# Antibody substitutions at the surface of SdhE

The target was FAD assembly factor SdhE from Alphaproteobacteria.

Target sequence: MTDDLEAARKRLSYRAHHRGTKEMDLILGPFADLFLPGYDATKLARFEAVLDQSDADLLSWVTGQSPLGQGADIELLGEVVAFAHKGLAK

Starting Fv, numbered sequentially along each chain: VH: EVQLVESGGGLVQPGGSLRLSCAASGFPVKYYEMHWVRQAPGKGLEWVASIIPISGETYYADSVKGRFTISADTSKNTAYLQMNSLRAEDTAVYYCARFVTIAVLPFFSAYWGQGTLVTVSS VL: DIQMTQSPSSLSASVGDRVTITCRASQSIDDGLAWYQQKPGKAPKLLIYSADKLQSGVPSRFSGSRSGTDFTLTISSLQPEDFATYYCQQYKFDLYTFGEGTKVEIK

All structures and binding outcomes here were computed, and none was measured.

## The heavy-chain loops against the target helices

The first step combined heavy-chain p.Tyr31Trp, p.Thr101Lys, p.Ile102Val and p.Phe107Tyr. On the target, Tyr31 had contacted Gly78, Ile102 Val62 and Ala84, and Phe107 Thr63, while Thr101 only grazed residues 84–86. Predicted affinity was higher, and this design became the parent. Trp31 added target Leu68 and Glu75, while the other positions changed little. The broader ring may have helped, though no substitution was isolated.

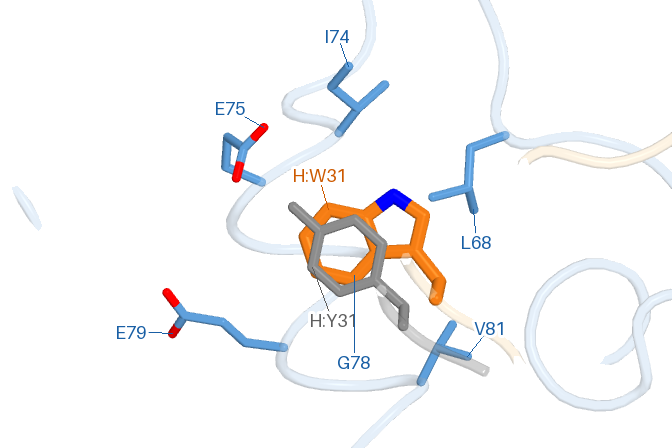
Heavy-chain p.Tyr31Trp near target Leu68, Glu75 and Gly78, with the old side chain gray, the new one orange and target residues blue. Here and below, any dashes link polar atoms that lie close in one sampled model; the text goes by what most predictions agree on, which may be fewer bonds.

Heavy-chain p.Trp31His and p.Val100Asn replaced that ring and a valine resting on target Thr63 and His85. The pair was predicted to be very damaging and was dropped. His31 hydrogen-bonded to target Glu75 and the Gly78 backbone but lost Leu68, and Asn100 hardly reached its neighbors. Polar bonds apparently did not repay the lost nonpolar packing.

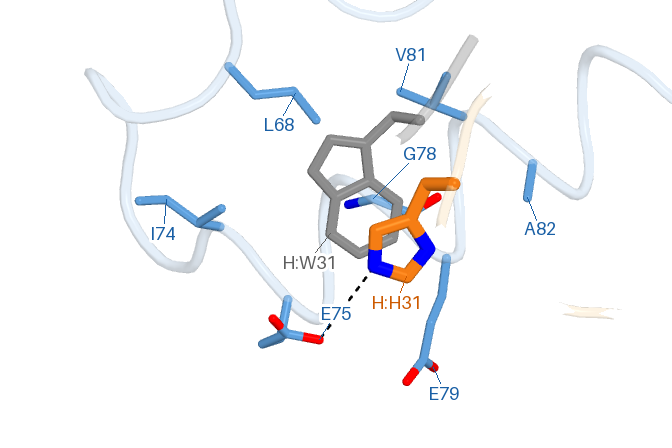
Heavy-chain p.Trp31His near target Leu68, Glu75 and Gly78.

## The edge near target Pro67

Heavy-chain p.Gly26Arg replaced a glycine that just brushed target Pro67. It was predicted to be tolerated, without gain, so the parent stayed. Arginine made no firmer contact.

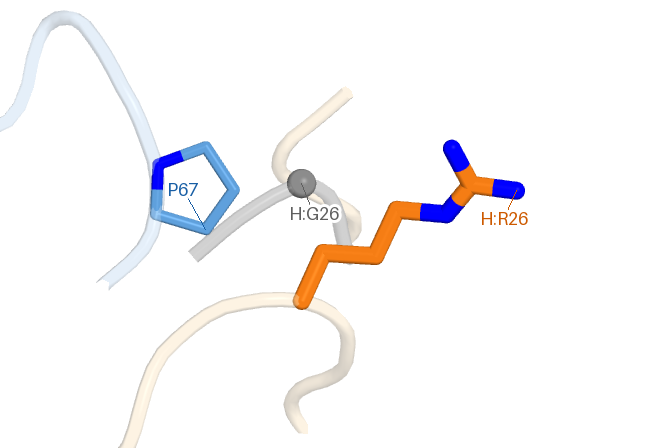
Heavy-chain p.Gly26Arg beside target Pro67.

Heavy-chain p.Gly26Ser put a small hydroxyl at the same marginal contact. Predicted affinity was essentially unchanged, and glycine was kept. Serine also only skimmed target Pro67, suggesting that this position contributed little.

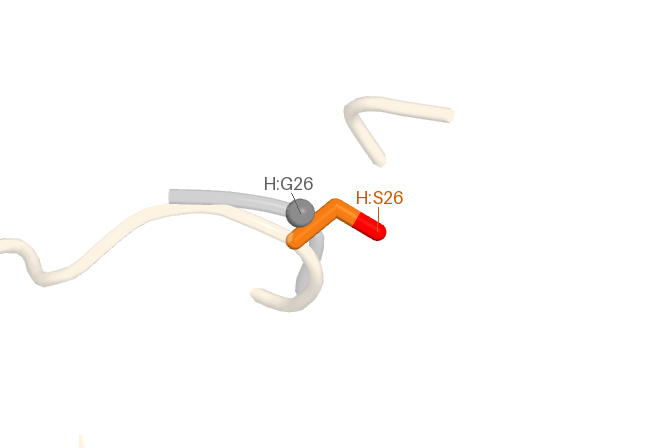
Heavy-chain p.Gly26Ser, with no target residue close enough to draw.

## Around target Thr63 and His85

The next step joined heavy-chain p.Tyr32Thr, p.Glu57His, p.Arg98Tyr and p.Leu105Ile. Tyr32 had hydrogen-bonded to the target's Trp61 backbone and contacted its Gly64, Val81 and His85. Arg98 had bonded to the target Gly64 backbone, Leu105 lay against target Glu23, and Glu57 grazed target Lys86. The set was expected to hurt badly and was discarded. No reliable complex emerged, so removal of the ring at 32 was only one possible cause.

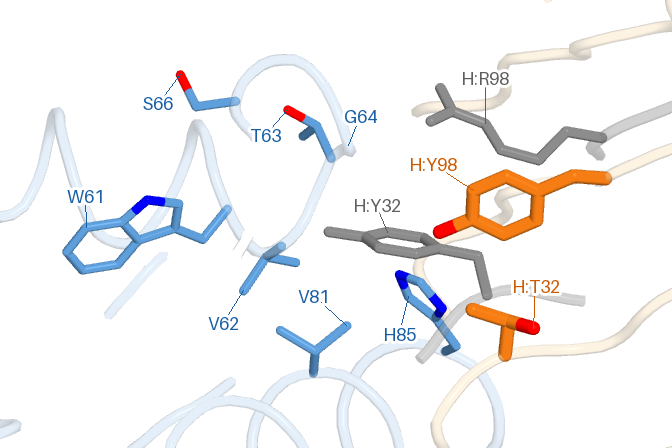
Heavy-chain p.Tyr32Thr and p.Arg98Tyr near target Trp61, Gly64, Val81 and His85.

Heavy-chain p.Val100Ile added one carbon to the side chain against target Thr63 and His85. This was predicted to boost binding and was carried forward. Isoleucine kept both partners, although heavy-chain Tyr32 and Arg98 lost their hydrogen bonds to the target backbone in this model. It probably filled the space better while keeping valine's branching next to the backbone (β-branching).

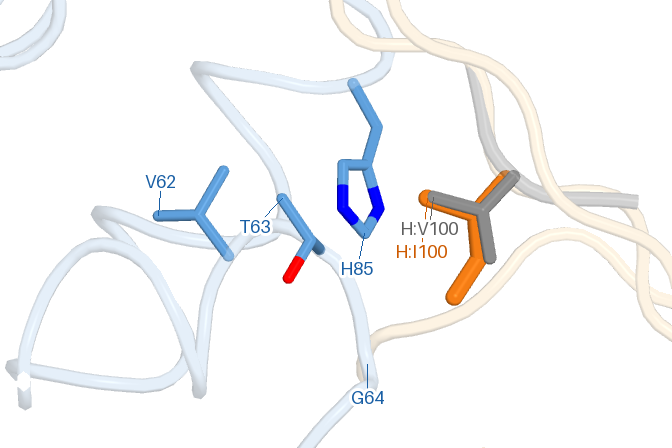
Heavy-chain p.Val100Ile near target Thr63 and His85.

Heavy-chain p.Tyr107Gln removed a ring that, in this parent, lay on target Thr63 and hydrogen-bonded to its backbone. Predicted affinity was lower, so tyrosine stayed. Glutamine retained the contact without the bond, and its flexible chain probably offered a poorer packing surface.

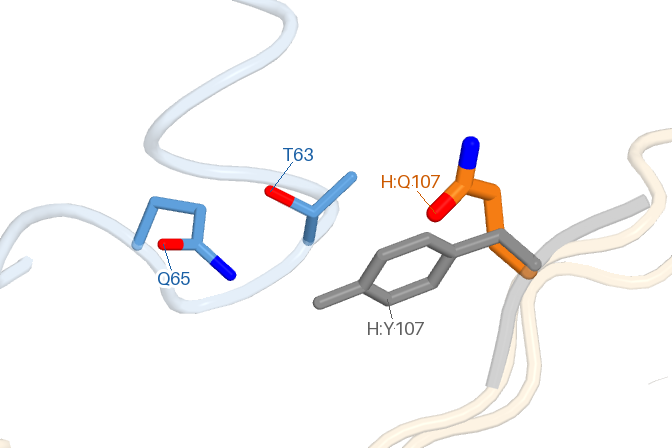
Heavy-chain p.Tyr107Gln near target Thr63 and Gln65.

Heavy-chain p.Tyr32Phe came with p.Ala103Pro. Tyr32 had been resting on target Val81 and His85, and Ala103 shared a backbone hydrogen bond with target Ala84. The pair was superior by the score and became the parent. Phe32 also reached target Leu68, while Pro103, lacking an amide hydrogen, gave up the bond. Better nonpolar packing or a stiffer loop could have explained the gain.

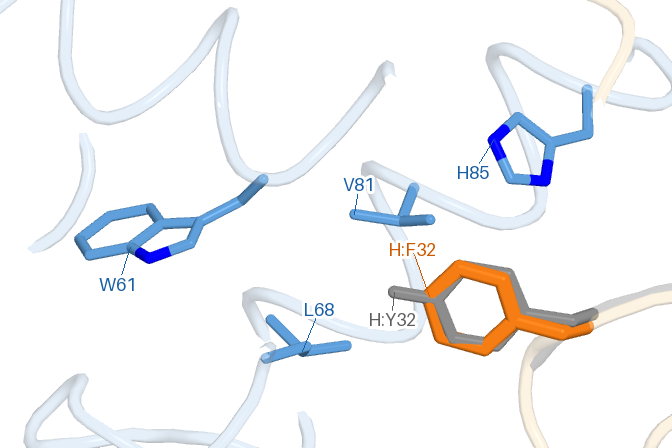
Heavy-chain p.Tyr32Phe near target Trp61, Leu68, Val81 and His85.

## The patches at target Val62 and Leu68

In heavy-chain p.Glu33Gln with p.Val102Leu, the glutamate had no consistent partner and the valine sat against target Val62 and Ala84. Together they were predicted to diminish binding and were not kept. Gln33 found no steady partner either, and Leu102 kept both contacts, but heavy-chain Trp31 and Phe32 lost target Leu68. The larger leucine may have shifted the binder.

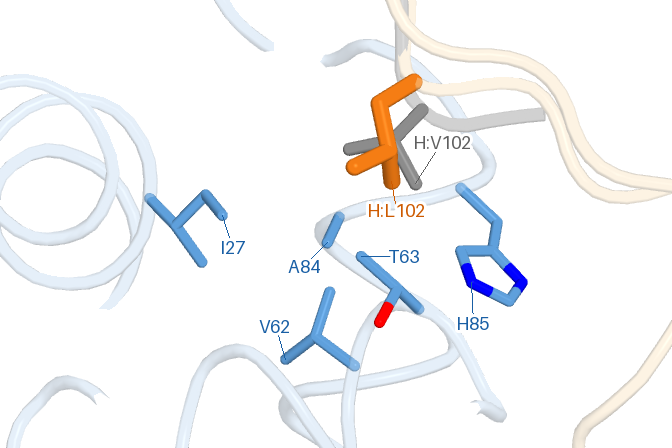
Heavy-chain p.Val102Leu near target Val62 and Ala84.

Heavy-chain p.Gly26Tyr and p.Trp31Asn changed the glycine near target Pro67 and the ring now covering target Leu68, Glu75, Gly78 and Glu79. They were expected to hurt, and the parent stood. Tyr26 and Asn31 made only glancing contacts, and heavy-chain Phe32 lost target Leu68 and Val81. Since position 26 had seemed indifferent, losing tryptophan was the likelier cause.

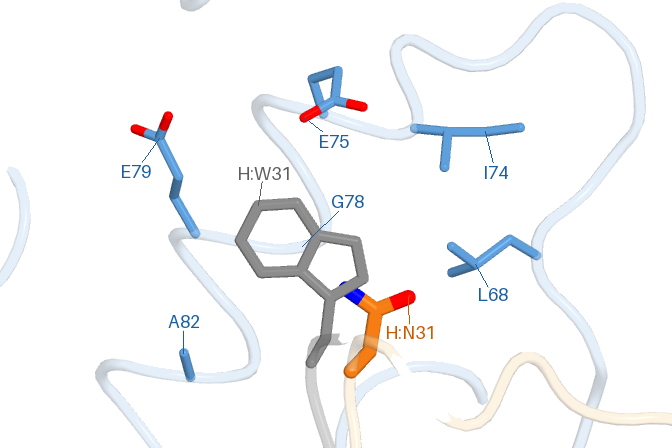
Heavy-chain p.Trp31Asn near target Leu68, Glu75, Gly78 and Glu79.

## The heavy-chain CDR3 contacts and their neighbors

Heavy-chain p.Ile100Leu and p.Leu105Val altered the residues on target Thr63 and His85 and on target Glu23, respectively. Predicted affinity fell sharply, and both were rejected. Each kept its partners, yet heavy-chain Trp31 and Phe32 slipped off target Leu68. Side-chain shape seemed to matter even among hydrophobic residues.

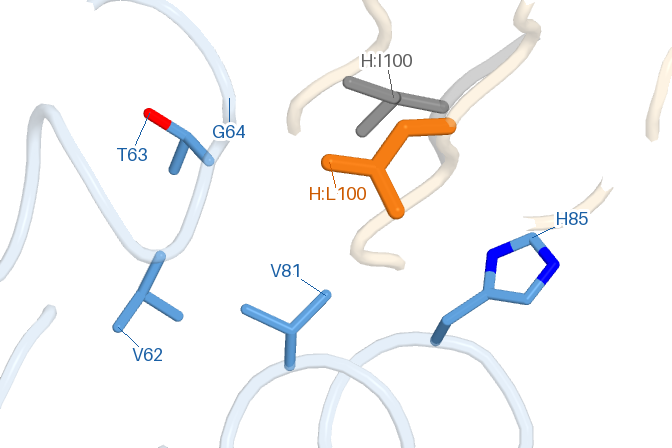
Heavy-chain p.Ile100Leu near target Thr63 and His85.

Another step combined heavy-chain p.Gly26Ala, p.Ile100Arg, p.Leu105Phe and p.Tyr107Thr. The old residues had touched target Pro67 (faintly), Thr63 and His85, Glu23, and Thr63, respectively. This design was far inferior by the score and was set aside. Its binding arrangement was too uncertain to read, though a long, charged residue at 100 was a plausible liability.

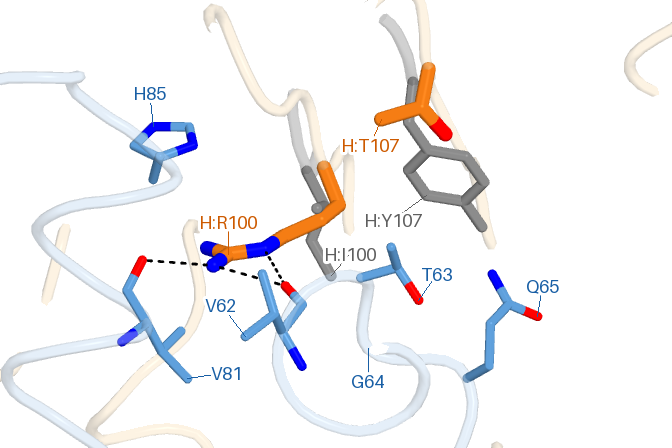
Heavy-chain p.Ile100Arg and p.Tyr107Thr near target Thr63, Gln65 and His85.

Heavy-chain p.Pro28Lys, replacing a proline against target Leu68, accompanied p.Val102Leu at target Val62 and Ala84. The pair was predicted to diminish binding greatly and was dropped. Leu102 added target His85, but Lys28 had no stable contact and heavy-chain Phe32 left Leu68. The drop exceeded that of the earlier Leu102 design, hinting that the proline mattered.

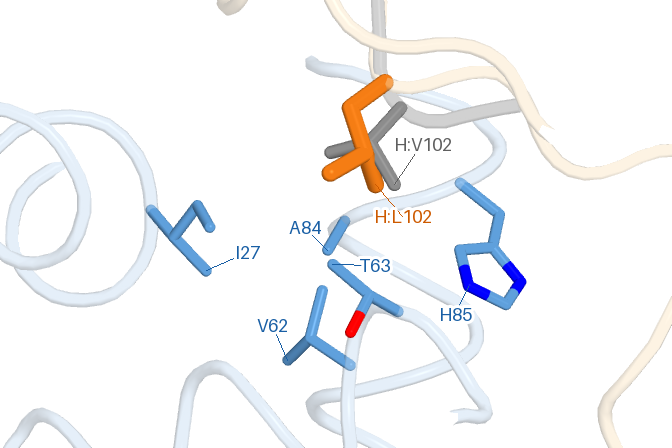
Heavy-chain p.Val102Leu near target Val62, Ala84 and His85.

Heavy-chain p.Ile100Lys alone introduced a charge against target Thr63 and His85. It was predicted to be severely damaging, so isoleucine remained. Lysine kept both contacts and hydrogen-bonded to the target Val81 backbone, but heavy-chain Phe32 lost target Leu68 and His85. Enclosing a charge was probably costly and disturbed the neighboring ring.

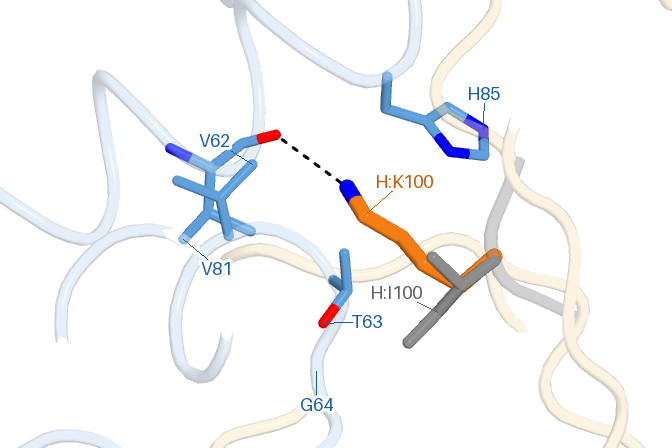
Heavy-chain p.Ile100Lys near target Thr63, Val81 and His85.

Heavy-chain p.Ile100Gln placed a neutral amide at the same site. Predicted affinity was much lower, leaving the parent in place. Glutamine hydrogen-bonded to target His85 but lost Thr63, and heavy-chain Phe32 lost target Leu68. Charge alone therefore seemed not to explain this site's preference for compact, nonpolar residues.

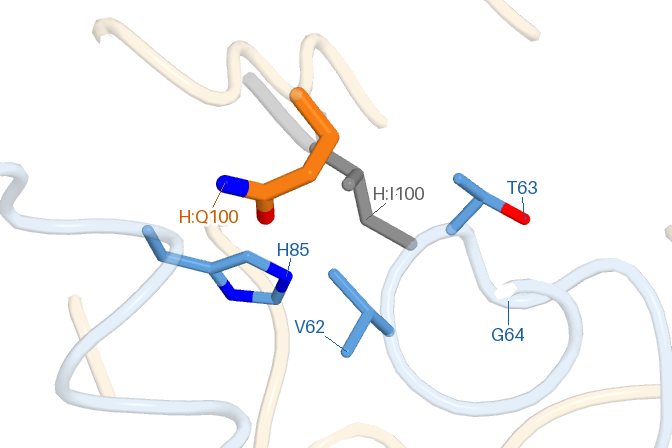
Heavy-chain p.Ile100Gln near target Thr63 and His85.

## Target Val81 through Leu88

Heavy-chain p.Phe32Trp enlarged the ring on target Leu68, Val81 and His85. This was expected to hurt and was not adopted. Tryptophan kept Val81 and His85 but traded Leu68 for target Val62 and Gly64, perhaps because its bulk required a different orientation.

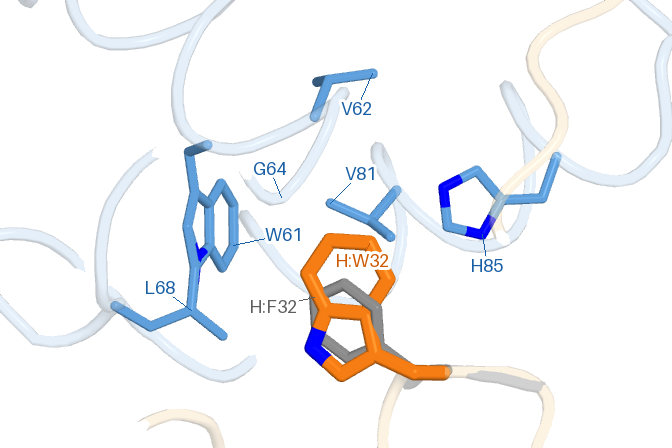
Heavy-chain p.Phe32Trp near target Val62, Leu68, Val81 and His85.

Heavy-chain p.Ile100Leu, p.Lys101Tyr and p.Ser109Asn were combined with light-chain p.Asp94Glu. Ile100 had rested on target Thr63 and His85, Lys101 grazed target Ala84 and His85, Ser109 grazed target Thr63, and Asp94 formed a salt bridge with target Lys86. The result was inferior by the score and was discarded. Leu100 kept its partners and Tyr101 reached target Leu88, but Asn109 and Glu94 had no lasting contacts, and heavy-chain Trp31 and Phe32 lost target Leu68. Either the broken salt bridge or the altered packing could have been responsible.

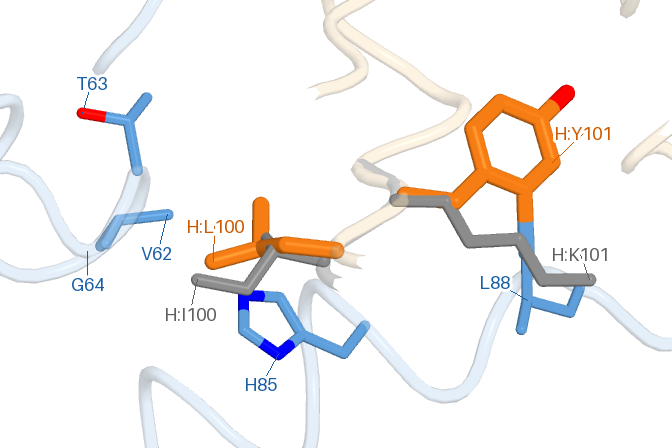
Heavy-chain p.Ile100Leu and p.Lys101Tyr near target Thr63, His85 and Leu88.

## The resulting interface

The best design carried heavy-chain p.Tyr31Trp, p.Tyr32Phe, p.Val100Ile, p.Thr101Lys, p.Ile102Val, p.Ala103Pro and p.Phe107Tyr. Its interface was modelled confidently, and its predicted affinity was far higher than at the start.

Final sequence: VH: EVQLVESGGGLVQPGGSLRLSCAASGFPVKWFEMHWVRQAPGKGLEWVASIIPISGETYYADSVKGRFTISADTSKNTAYLQMNSLRAEDTAVYYCARFIKVPVLPYFSAYWGQGTLVTVSS VL: DIQMTQSPSSLSASVGDRVTITCRASQSIDDGLAWYQQKPGKAPKLLIYSADKLQSGVPSRFSGSRSGTDFTLTISSLQPEDFATYYCQQYKFDLYTFGEGTKVEIK

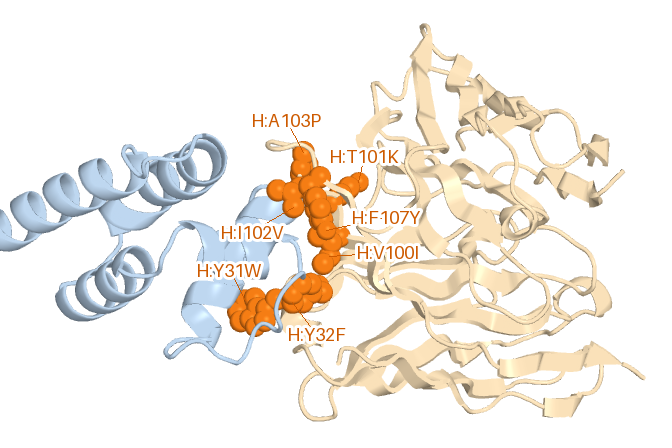
The final complex, with the target pale blue, the binder pale orange and side chains that differ from the start as orange spheres.

The predictions favored well-fitted nonpolar contacts. Heavy-chain Pro28, Trp31 and Phe32 together covered target Leu68, with the broad tryptophan extending over Gly78 and the smaller phenylalanine over Val81 and His85. Target Thr63 and His85 preferred a β-branched hydrophobic residue at heavy-chain 100, ideally isoleucine, with a tyrosine at 107 also covering Thr63.

The favored design also kept heavy-chain Val102 on target Val62 and Ala84, and Val104 and Leu105 on target Leu26 and Glu23. Its heavy-chain Arg98 bonded to the target Gly64 backbone, and salt bridges joined heavy-chain Lys30 to target Glu75 and light-chain Asp94 to target Lys86. None of these was tested alone.

On the heavy chain, the predictions argued against polar or charged residues at 100, tryptophan at 32 and glutamine at 107. Smaller polar residues at 31 and leucine at 100 or 102 were also disfavored, though seen only in combinations, and position 26 offered no gain. New hydrogen bonds did not rescue designs that lost packing, and loss of contact with target Leu68 was a recurring warning sign.